# Refining a minibinder against a HEPN domain protein

A methionine lies in the middle of a largely helical surface on a HEPN domain-containing protein from an unclassified Pseudoalteromonas. Leucines and a cysteine extend it into a hydrophobic strip, bordered by charged residues. A 63-residue minibinder lays its first two helices against this site.

Target sequence: MKDEKYISLVCDCLLAFQMLEEGLKILIIGSYEIIAKSTPEEIDFKFDYGSIDDLALKMLIKKYIAVTSNNELIQALKSKDLTKWRNFFAHNAFHHELMKRNSKSQYTEHSYEDLMLVREKIHRLNNDLTKEVIKLRKVKDSI

Starting binder sequence: EKSVFEILLEKFKKYFKEYAPLFGDEEEIKKLLRRFKRFLRNIFGGDDEFDEELEEFFEEFLD

Folding the sequences together gives this model.
């Protein structure tokens, strides 16, 4: 049961990171669409939407920061531990847990408390991004 | 005993409802589901049987 609670929390964090990455993609693409629509005819603004879909979180944050004026969200996204945690959940979390179950290996584990803090941080970011998506859609609809 | 995969699918349904405002229309939802499928394949290592389970889940989910 302790292992089940830990796995459940890892799953929560992993899904929260997926929602964060999707929200960033939506915001970047939506911002570029507004820019393209607002660009004078004399300027041929083009961008490759497909290039956004494959970007790692660090690059998604960089591109979103370049098009947003929400300074509080910018500072929250610049947390240096964010990409380290995302990499842990995407690449290591389940393999680490499986190795622990099947053998005595000395892998670094993150505490339940640390995972809970990360979960809350990402949920807060996702809520803020959702608000930004709603605002972006209103702008897009008005032009 | 639920597998990690089953736990993730159950939680995905819950998270999708919580963050539904993030997804504005059917096209954005389909993009999310396609990306999430790819993500699960990368984590769990896909094979034909695994891919069939994913397709069944997402077909049920979209209904």
């Amino acid at each position: 049961m302790k292992d089940e609670k830990y796995i459940s929390l890892v799953c929560d964090c992993l899904l929260a990171f997926q929602m964060l990455e999707e929200g960033l993609k939506i915001l970047i693409i939506g911002s570029y669409e507004i820019i393209a629509k607002s660009t004078p005819e004399e300027i041929d603004f083009k961008f490759d939407y497909g290039s956004i879909d494959d970007l790692a979180l660090k690059m998604l944050i960089k591109k979103y920061i370049a098009v947003t004026s929400n300074n509080e969200l910018i500072q929250a996204l610049k947390s240096k531990d964010l990409t380290k945690w995302r990499n842990f959940f995407a690449h290591n979390a389940f393999h680490h847990e499986l190795m622990k179950r099947n053998s005595k290996s000395q892998y670094t584990e993150h505490s339940y408390e640390d995972l809970m803090l990360v979960r809350e941080k990402i949920h807060r970011l996702n809520n803020d991004l959702t608000k930004e998506v709603i605002k972006l859609r209103k702008v897009k609809d008005s032009i | 005993e639920k597998s990690v995969f089953e736990i993730l699918l159950e939680k995905f349904k819950k998270y999708f409802k919580e963050y539904a405002p993030l997804f504005g229309d059917e096209e954005e939802i389909k993009k999310l589901l396609r990306r999430f499928k790819r993500f699960l394949r990368n984590i769990f290592g896909g094979d034909d049987e695994f891919d069939e389970e994913l397709e069944e889940f997402f077909e049920e989910f979209l209904d």

All structures and binding outcomes here come from a prediction model, and none from an assay. Each mutant is built on and compared with the reference, the best design so far, and a mutation is carried forward only when its mutant becomes the reference.

## 1. Y15V

Binder Y15, in helix 1, hydrogen-bonds to target D12 and H123 and also rests against L15, A16 and M19. The valine mutant is predicted to bind better and becomes the reference. V15 keeps only target L15 and M19. A compact hydrophobic group may fit well enough to outweigh the lost hydrogen bonds, though the contacts alone do not explain the gain.

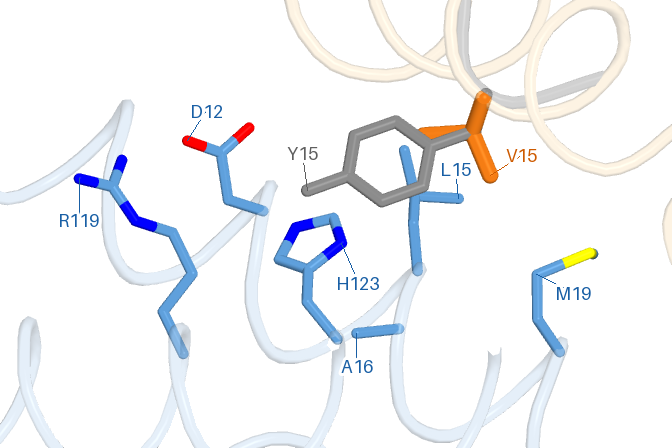
Y15V beside target D12, L15, M19 and H123, with the old side chain gray, the new one orange and target residues blue. In every panel, a dashed line is a polar contact in that particular model; only those that persist from model to model count as bonds in the text.

## 2. V15A

Alanine now replaces the binder valine that touches target L15 and M19. Predicted affinity falls sharply, and the binder cannot be placed reliably. Position 15 seems to have a preferred size, with valine filling space that alanine leaves empty while avoiding the bulk of tyrosine.

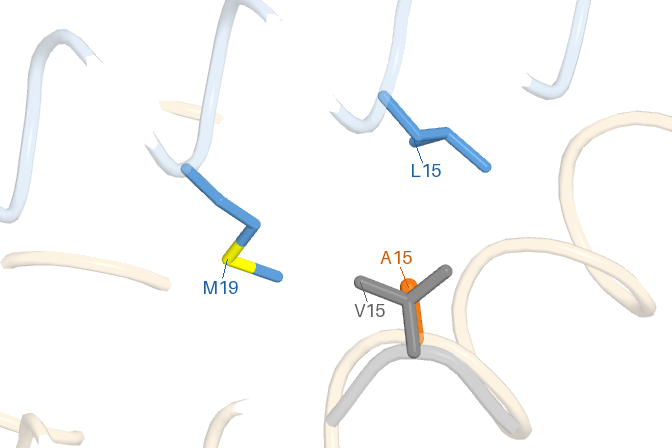
V15A with target L15 and M19.

## 3. Y19E

Binder Y19, further along helix 1, lies against target M19 and N126 and hydrogen-bonds to H123. With glutamate here, the mutant underperforms in silico. E19 merely grazes target T130, and a flexible, charged side chain is probably a poor substitute for a ring covering methionine.

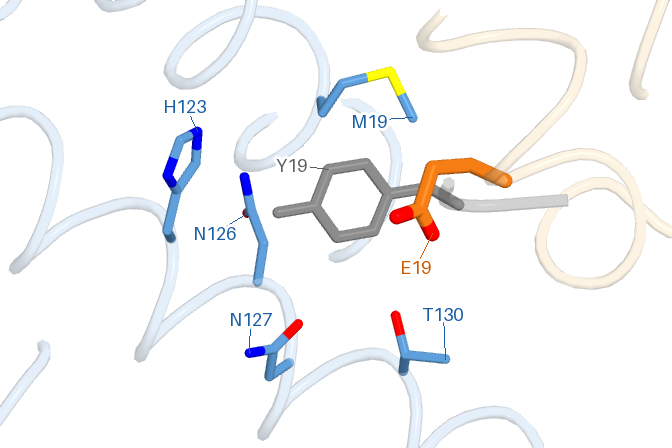
Y19E near target M19, H123, N126 and T130.

## 4. V4M

Near the start of helix 1, binder V4 touches target I7 in the reference. Methionine is predicted to be deleterious. It reaches target C11 and A93 instead, while binder I43 loses target F94, so the longer side chain may disturb neighboring packing.

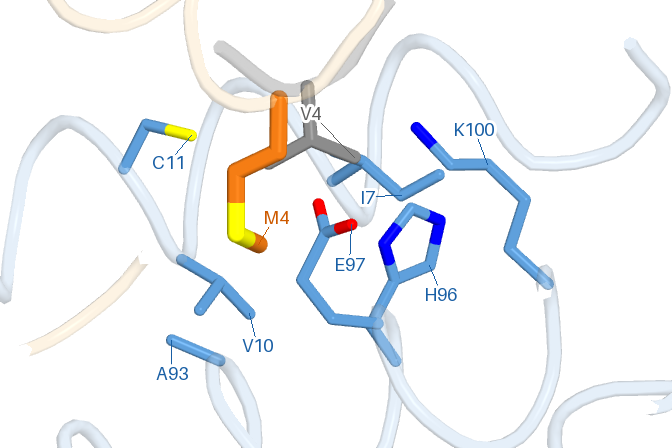
V4M among target I7, C11, A93 and E97.

## 5. S3T

Binder S3 sits in the loop before helix 1 and makes no consistent contact with the target. Threonine leaves predicted affinity essentially unchanged and is not kept. It also finds no lasting partner, so its extra methyl group presumably has nothing to cover.

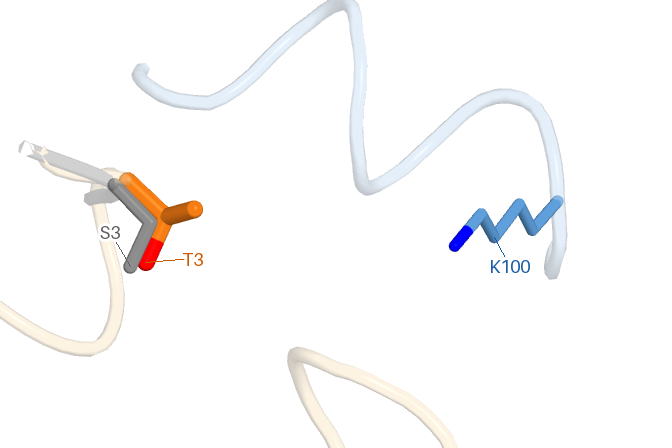
S3T shown with target K100.

## 6. Y19H

Histidine puts a smaller ring in place of binder Y19, the partner of target M19, H123 and N126. This mutant is predicted to bind worse. H19 retains only target M19, suggesting that it lacks the reach of tyrosine. A new salt bridge from binder R38 to target D54 does not make up the difference.

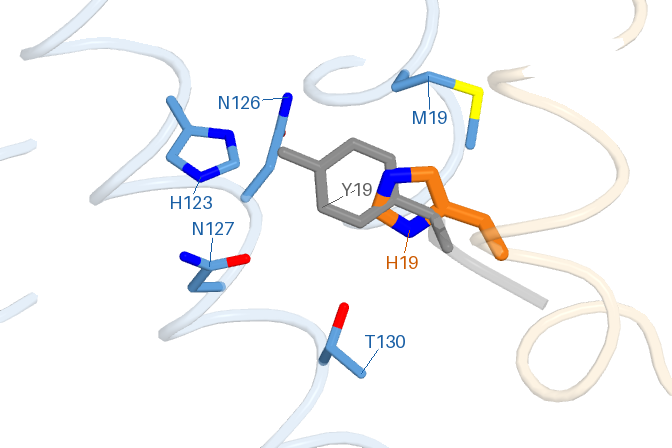
Y19H alongside target M19, H123 and N126.

## 7. R35K

Binder R35, in helix 2, forms salt bridges with target E22 and D53, close to the positively charged K25. Lysine lowers predicted affinity. The same salt bridges and like-charge neighbor remain, so the contacts offer no explanation. One possibility is that arginine's broad guanidinium group spans the carboxylates better than a single amine.

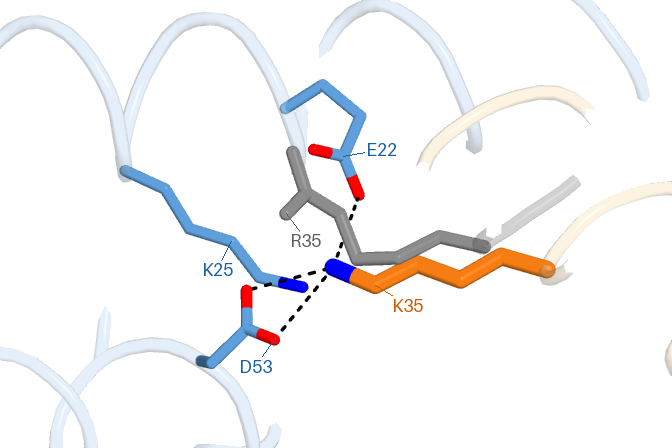
R35K with target E22, K25 and D53.

## 8. R35L

Leucine removes the charge through which binder R35 pairs with target E22 and D53. The mutant underperforms badly in silico, and no dependable binding arrangement emerges. Together with lysine, this suggests that the acidic patch needs a positive partner, with arginine's shape an added advantage.

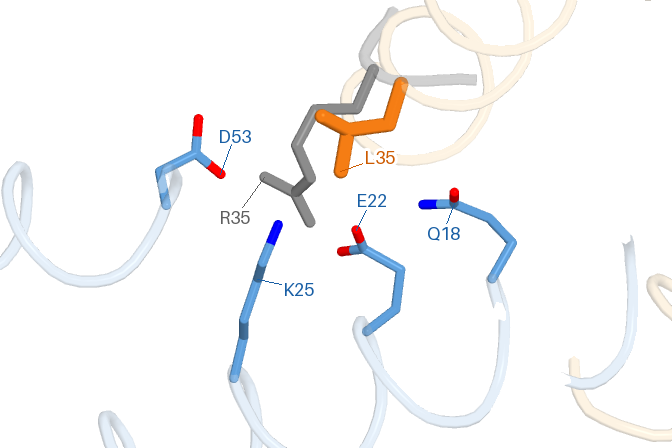
R35L near target Q18, E22, K25 and D53.

## 9. L8N

In helix 1, binder L8 nestles against target C11 and L15. Asparagine is predicted to be strongly deleterious, and the binder's position becomes uncertain. Although similar to leucine in size, it carries an amide, which would probably shed water here without finding replacement hydrogen bonds.

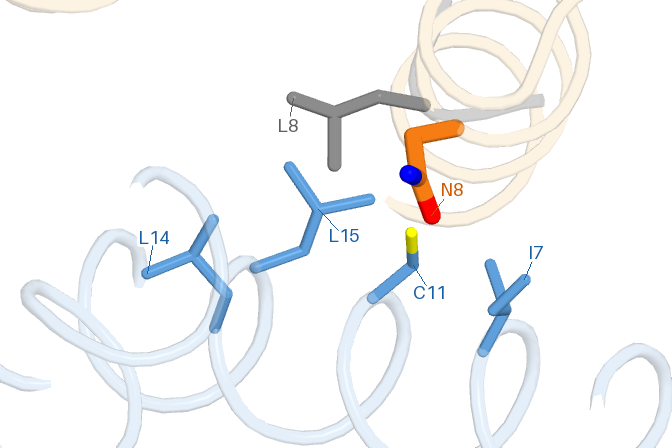
L8N, overlaid on the reference pose, with target I7, C11, L14 and L15.

## 10. I43V

Binder I43, in helix 2, touches F94 in a target loop. Shortening it to valine is predicted to be neutral, and the reference keeps isoleucine. V43 still meets target F94, so the missing carbon appears dispensable. Elsewhere, binder E18 gains a hydrogen bond to target H123, with no clear net benefit.

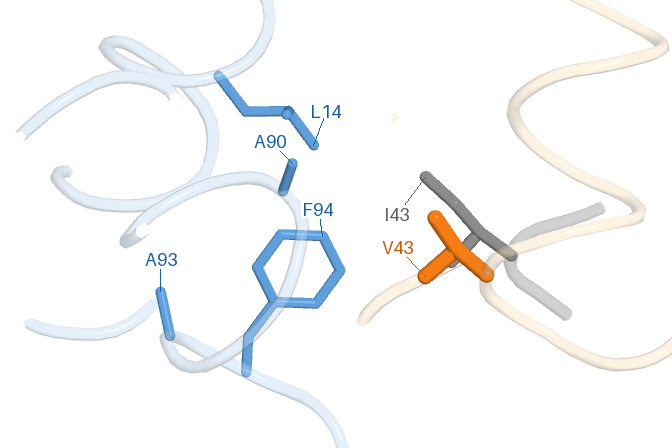
I43V beside target L14, A90, A93 and F94.

## 11. F36V

The ring of binder F36, in helix 2, leans on target L15. Predicted affinity falls with valine, and the modelled complex is too uncertain to assign contacts. The larger side chain may be needed to reach the target or to brace the binder's own helices.

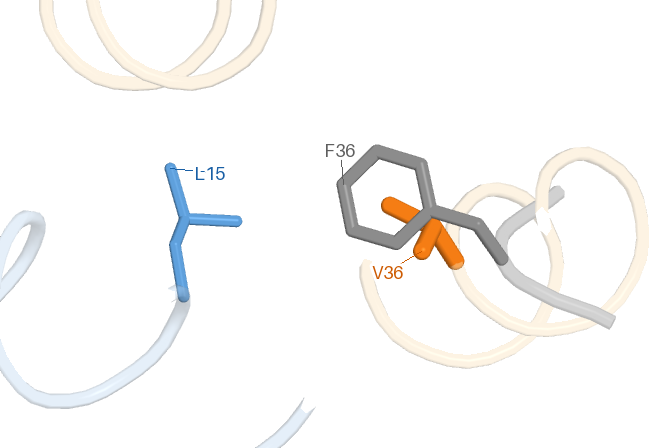
F36V with target L15.

## 12. F23I

Binder F23 contacts target M19 from the loop after helix 1. The isoleucine mutant is predicted to bind worse. I23 only brushes target I26 and R137, and binder V15, Y19 and P21 lose their contacts with target L15, N126 and R137, respectively. The ring therefore seems to help seat the adjoining helix.

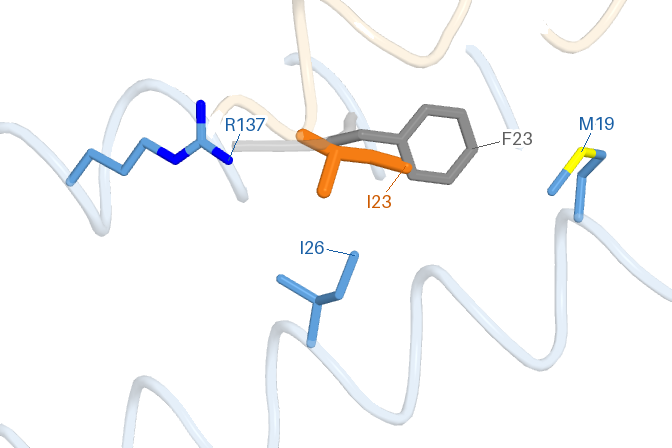
F23I among target M19, I26 and R137.

## 13. F12Y

Tyrosine adds a hydroxyl to binder F12, a helix 1 residue lying against target L15. The mutant underperforms in silico. Y12 keeps that contact, leaving the cause unclear, although a hydroxyl may be costly to bury in such nonpolar surroundings.

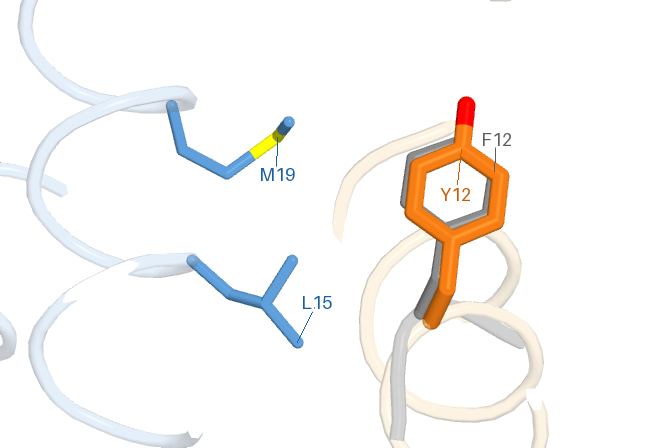
F12Y next to target L15 and M19.

## 14. I43E

Glutamate introduces a charge where binder I43 meets target F94. The mutation is predicted to be deleterious. E43 makes only glancing contact with target A90, and binder F44 takes over the contact with F94. Since valine is tolerated, hydrophobic character probably matters more here than exact size.

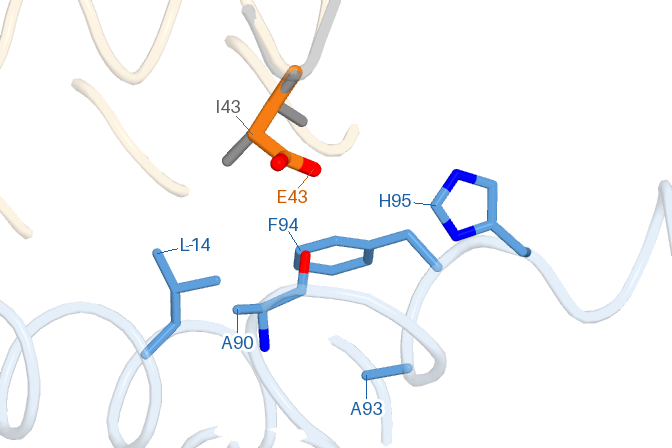
I43E near target L14, A90 and F94.

## 15. L22F

At the end of helix 1, binder L22 touches target T130 and V133, while its backbone hydrogen-bonds to R137. With phenylalanine, predicted affinity falls. F22 keeps the hydrogen bond and target T130 but loses V133, perhaps because a flat ring fits this surface less well than branched leucine.

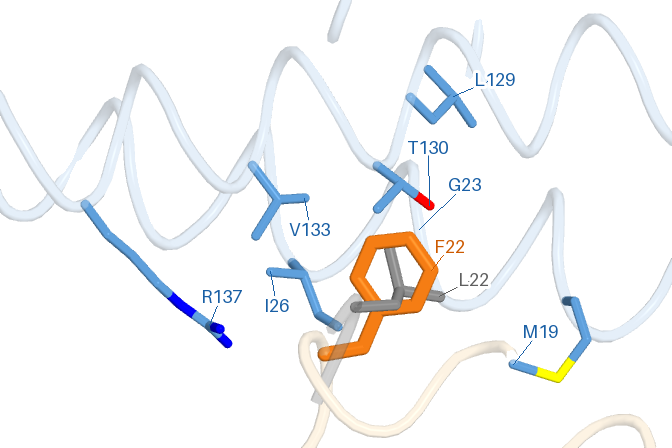
L22F with target M19, T130, V133 and R137.

## 16. G24Y

Binder G24, in the loop after helix 1, has only faint contact with target R137. The tyrosine mutant is predicted to bind worse. Y24 reaches target I26, but the binder shifts, and its V15, Y19 and P21 lose contacts with target L15, N126 and R137, respectively. Added bulk or reduced loop flexibility may unseat helix 1.

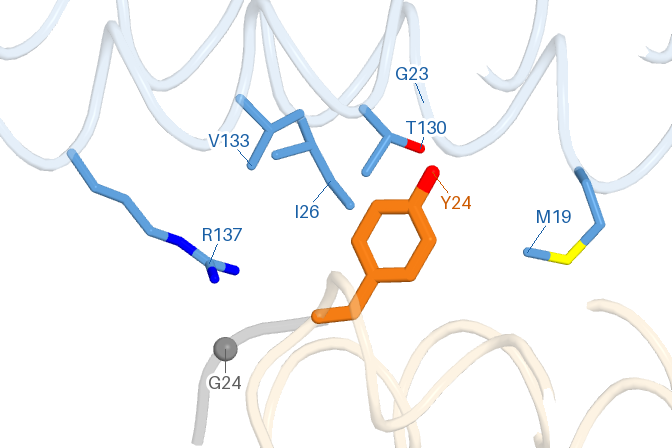
G24Y beside target I26, T130 and R137.

## 17. P21G

Binder P21, late in helix 1, rests on target T130 and hydrogen-bonds through its backbone to R137. Glycine raises predicted affinity greatly, and Y15V/P21G becomes the reference. G21 keeps the backbone bond. Binder E18 now lies against target H123 and hydrogen-bonds to it, while binder L22 trades target V133 for M19. Removing the rigid proline ring plausibly lets the end of the helix settle into a better fit.

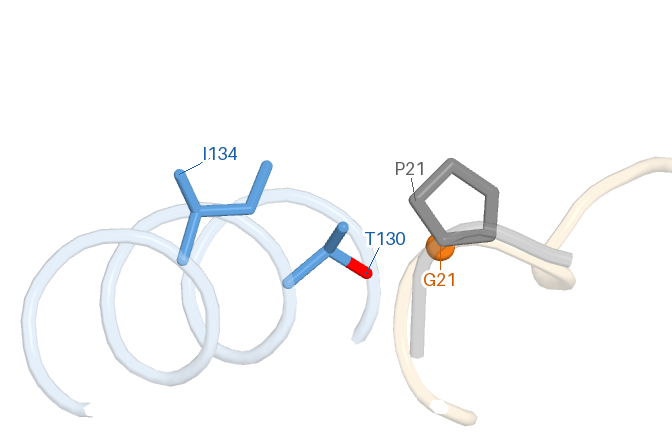
P21G with target T130 and I134.

## 18. Y19N

In the new reference, binder Y19 lies against target M19, H123 and N126 and still hydrogen-bonds to H123. Asparagine is predicted to be strongly deleterious. N19 touches only target M19, and the contacts just gained by binder E18 and L22 disappear. Like glutamate and histidine, it seems unable to match tyrosine's combination of ring surface and reach.

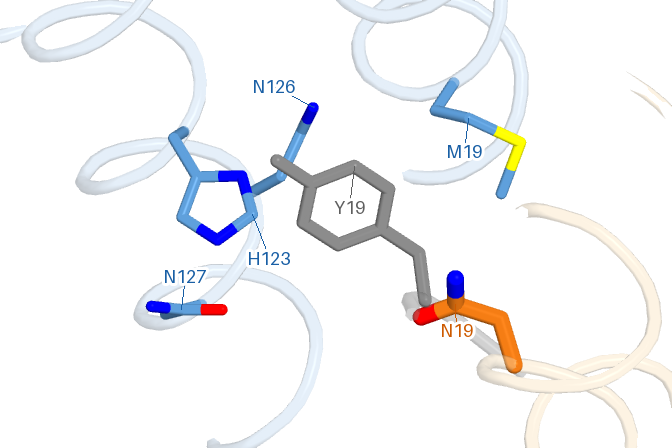
Y19N among target M19, H123, N126 and N127.

## 19. F39L

Binder F39, in helix 2, contacts target L14. The leucine mutant outperforms the reference in silico and replaces it. L39 keeps target L14, which binder L8 now reaches as well. The smaller side chain may leave room for both helices to close around that residue.

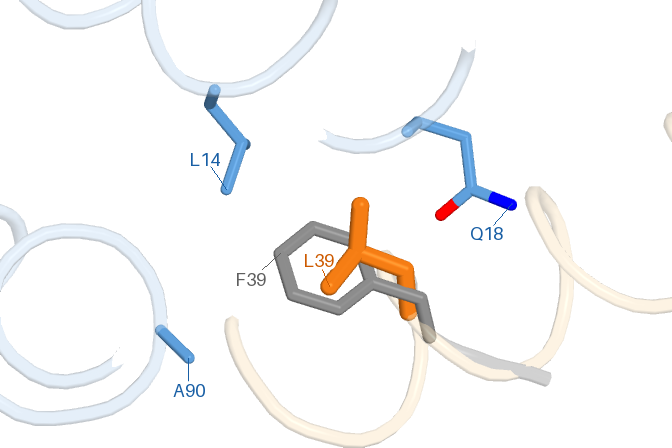
F39L near target L14, Q18 and A90.

## The final design

The best design is Y15V/P21G/F39L. It is predicted to bind far better than the starting binder, and its interface is modelled with confidence.

Final binder sequence: EKSVFEILLEKFKKVFKEYAGLFGDEEEIKKLLRRFKRLLRNIFGGDDEFDEELEEFFEEFLD

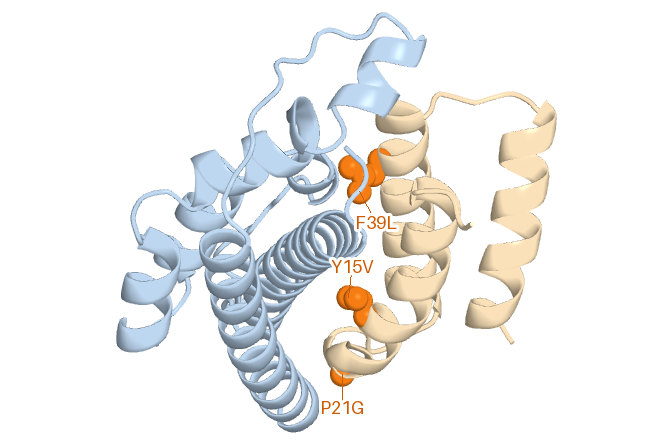
The final complex, with the target pale blue, the binder pale orange and the Y15V/P21G/F39L positions as orange spheres.

## What this target wants from a binder

The predictions favor hydrophobic cover of the right size over target C11, L14, L15 and M19. Binder L8, F12, F23 and F36 supply much of it, joined by valine at 15 and leucine at 39. At binder position 43, either isoleucine or valine suits target F94.

Around this strip, the predictions favor tyrosine at binder position 19 to span target M19, H123 and N126, and arginine at 35 to pair with target E22 and D53. Near target T130 and R137, the preferred binder residues are glycine at 21, leucine at 22 and glycine at 24, with the backbone at 21 and 22 hydrogen-bonding to R137.

The predictions disfavor added polarity at binder positions 8, 12 and 43, extra bulk at 4, 22 and 24, and loss of the positive charge at 35. Every retained mutation makes a side chain smaller, but trimming has limits: alanine at 15, smaller polar residues at 19, isoleucine at 23 and valine at 36 all lower predicted affinity.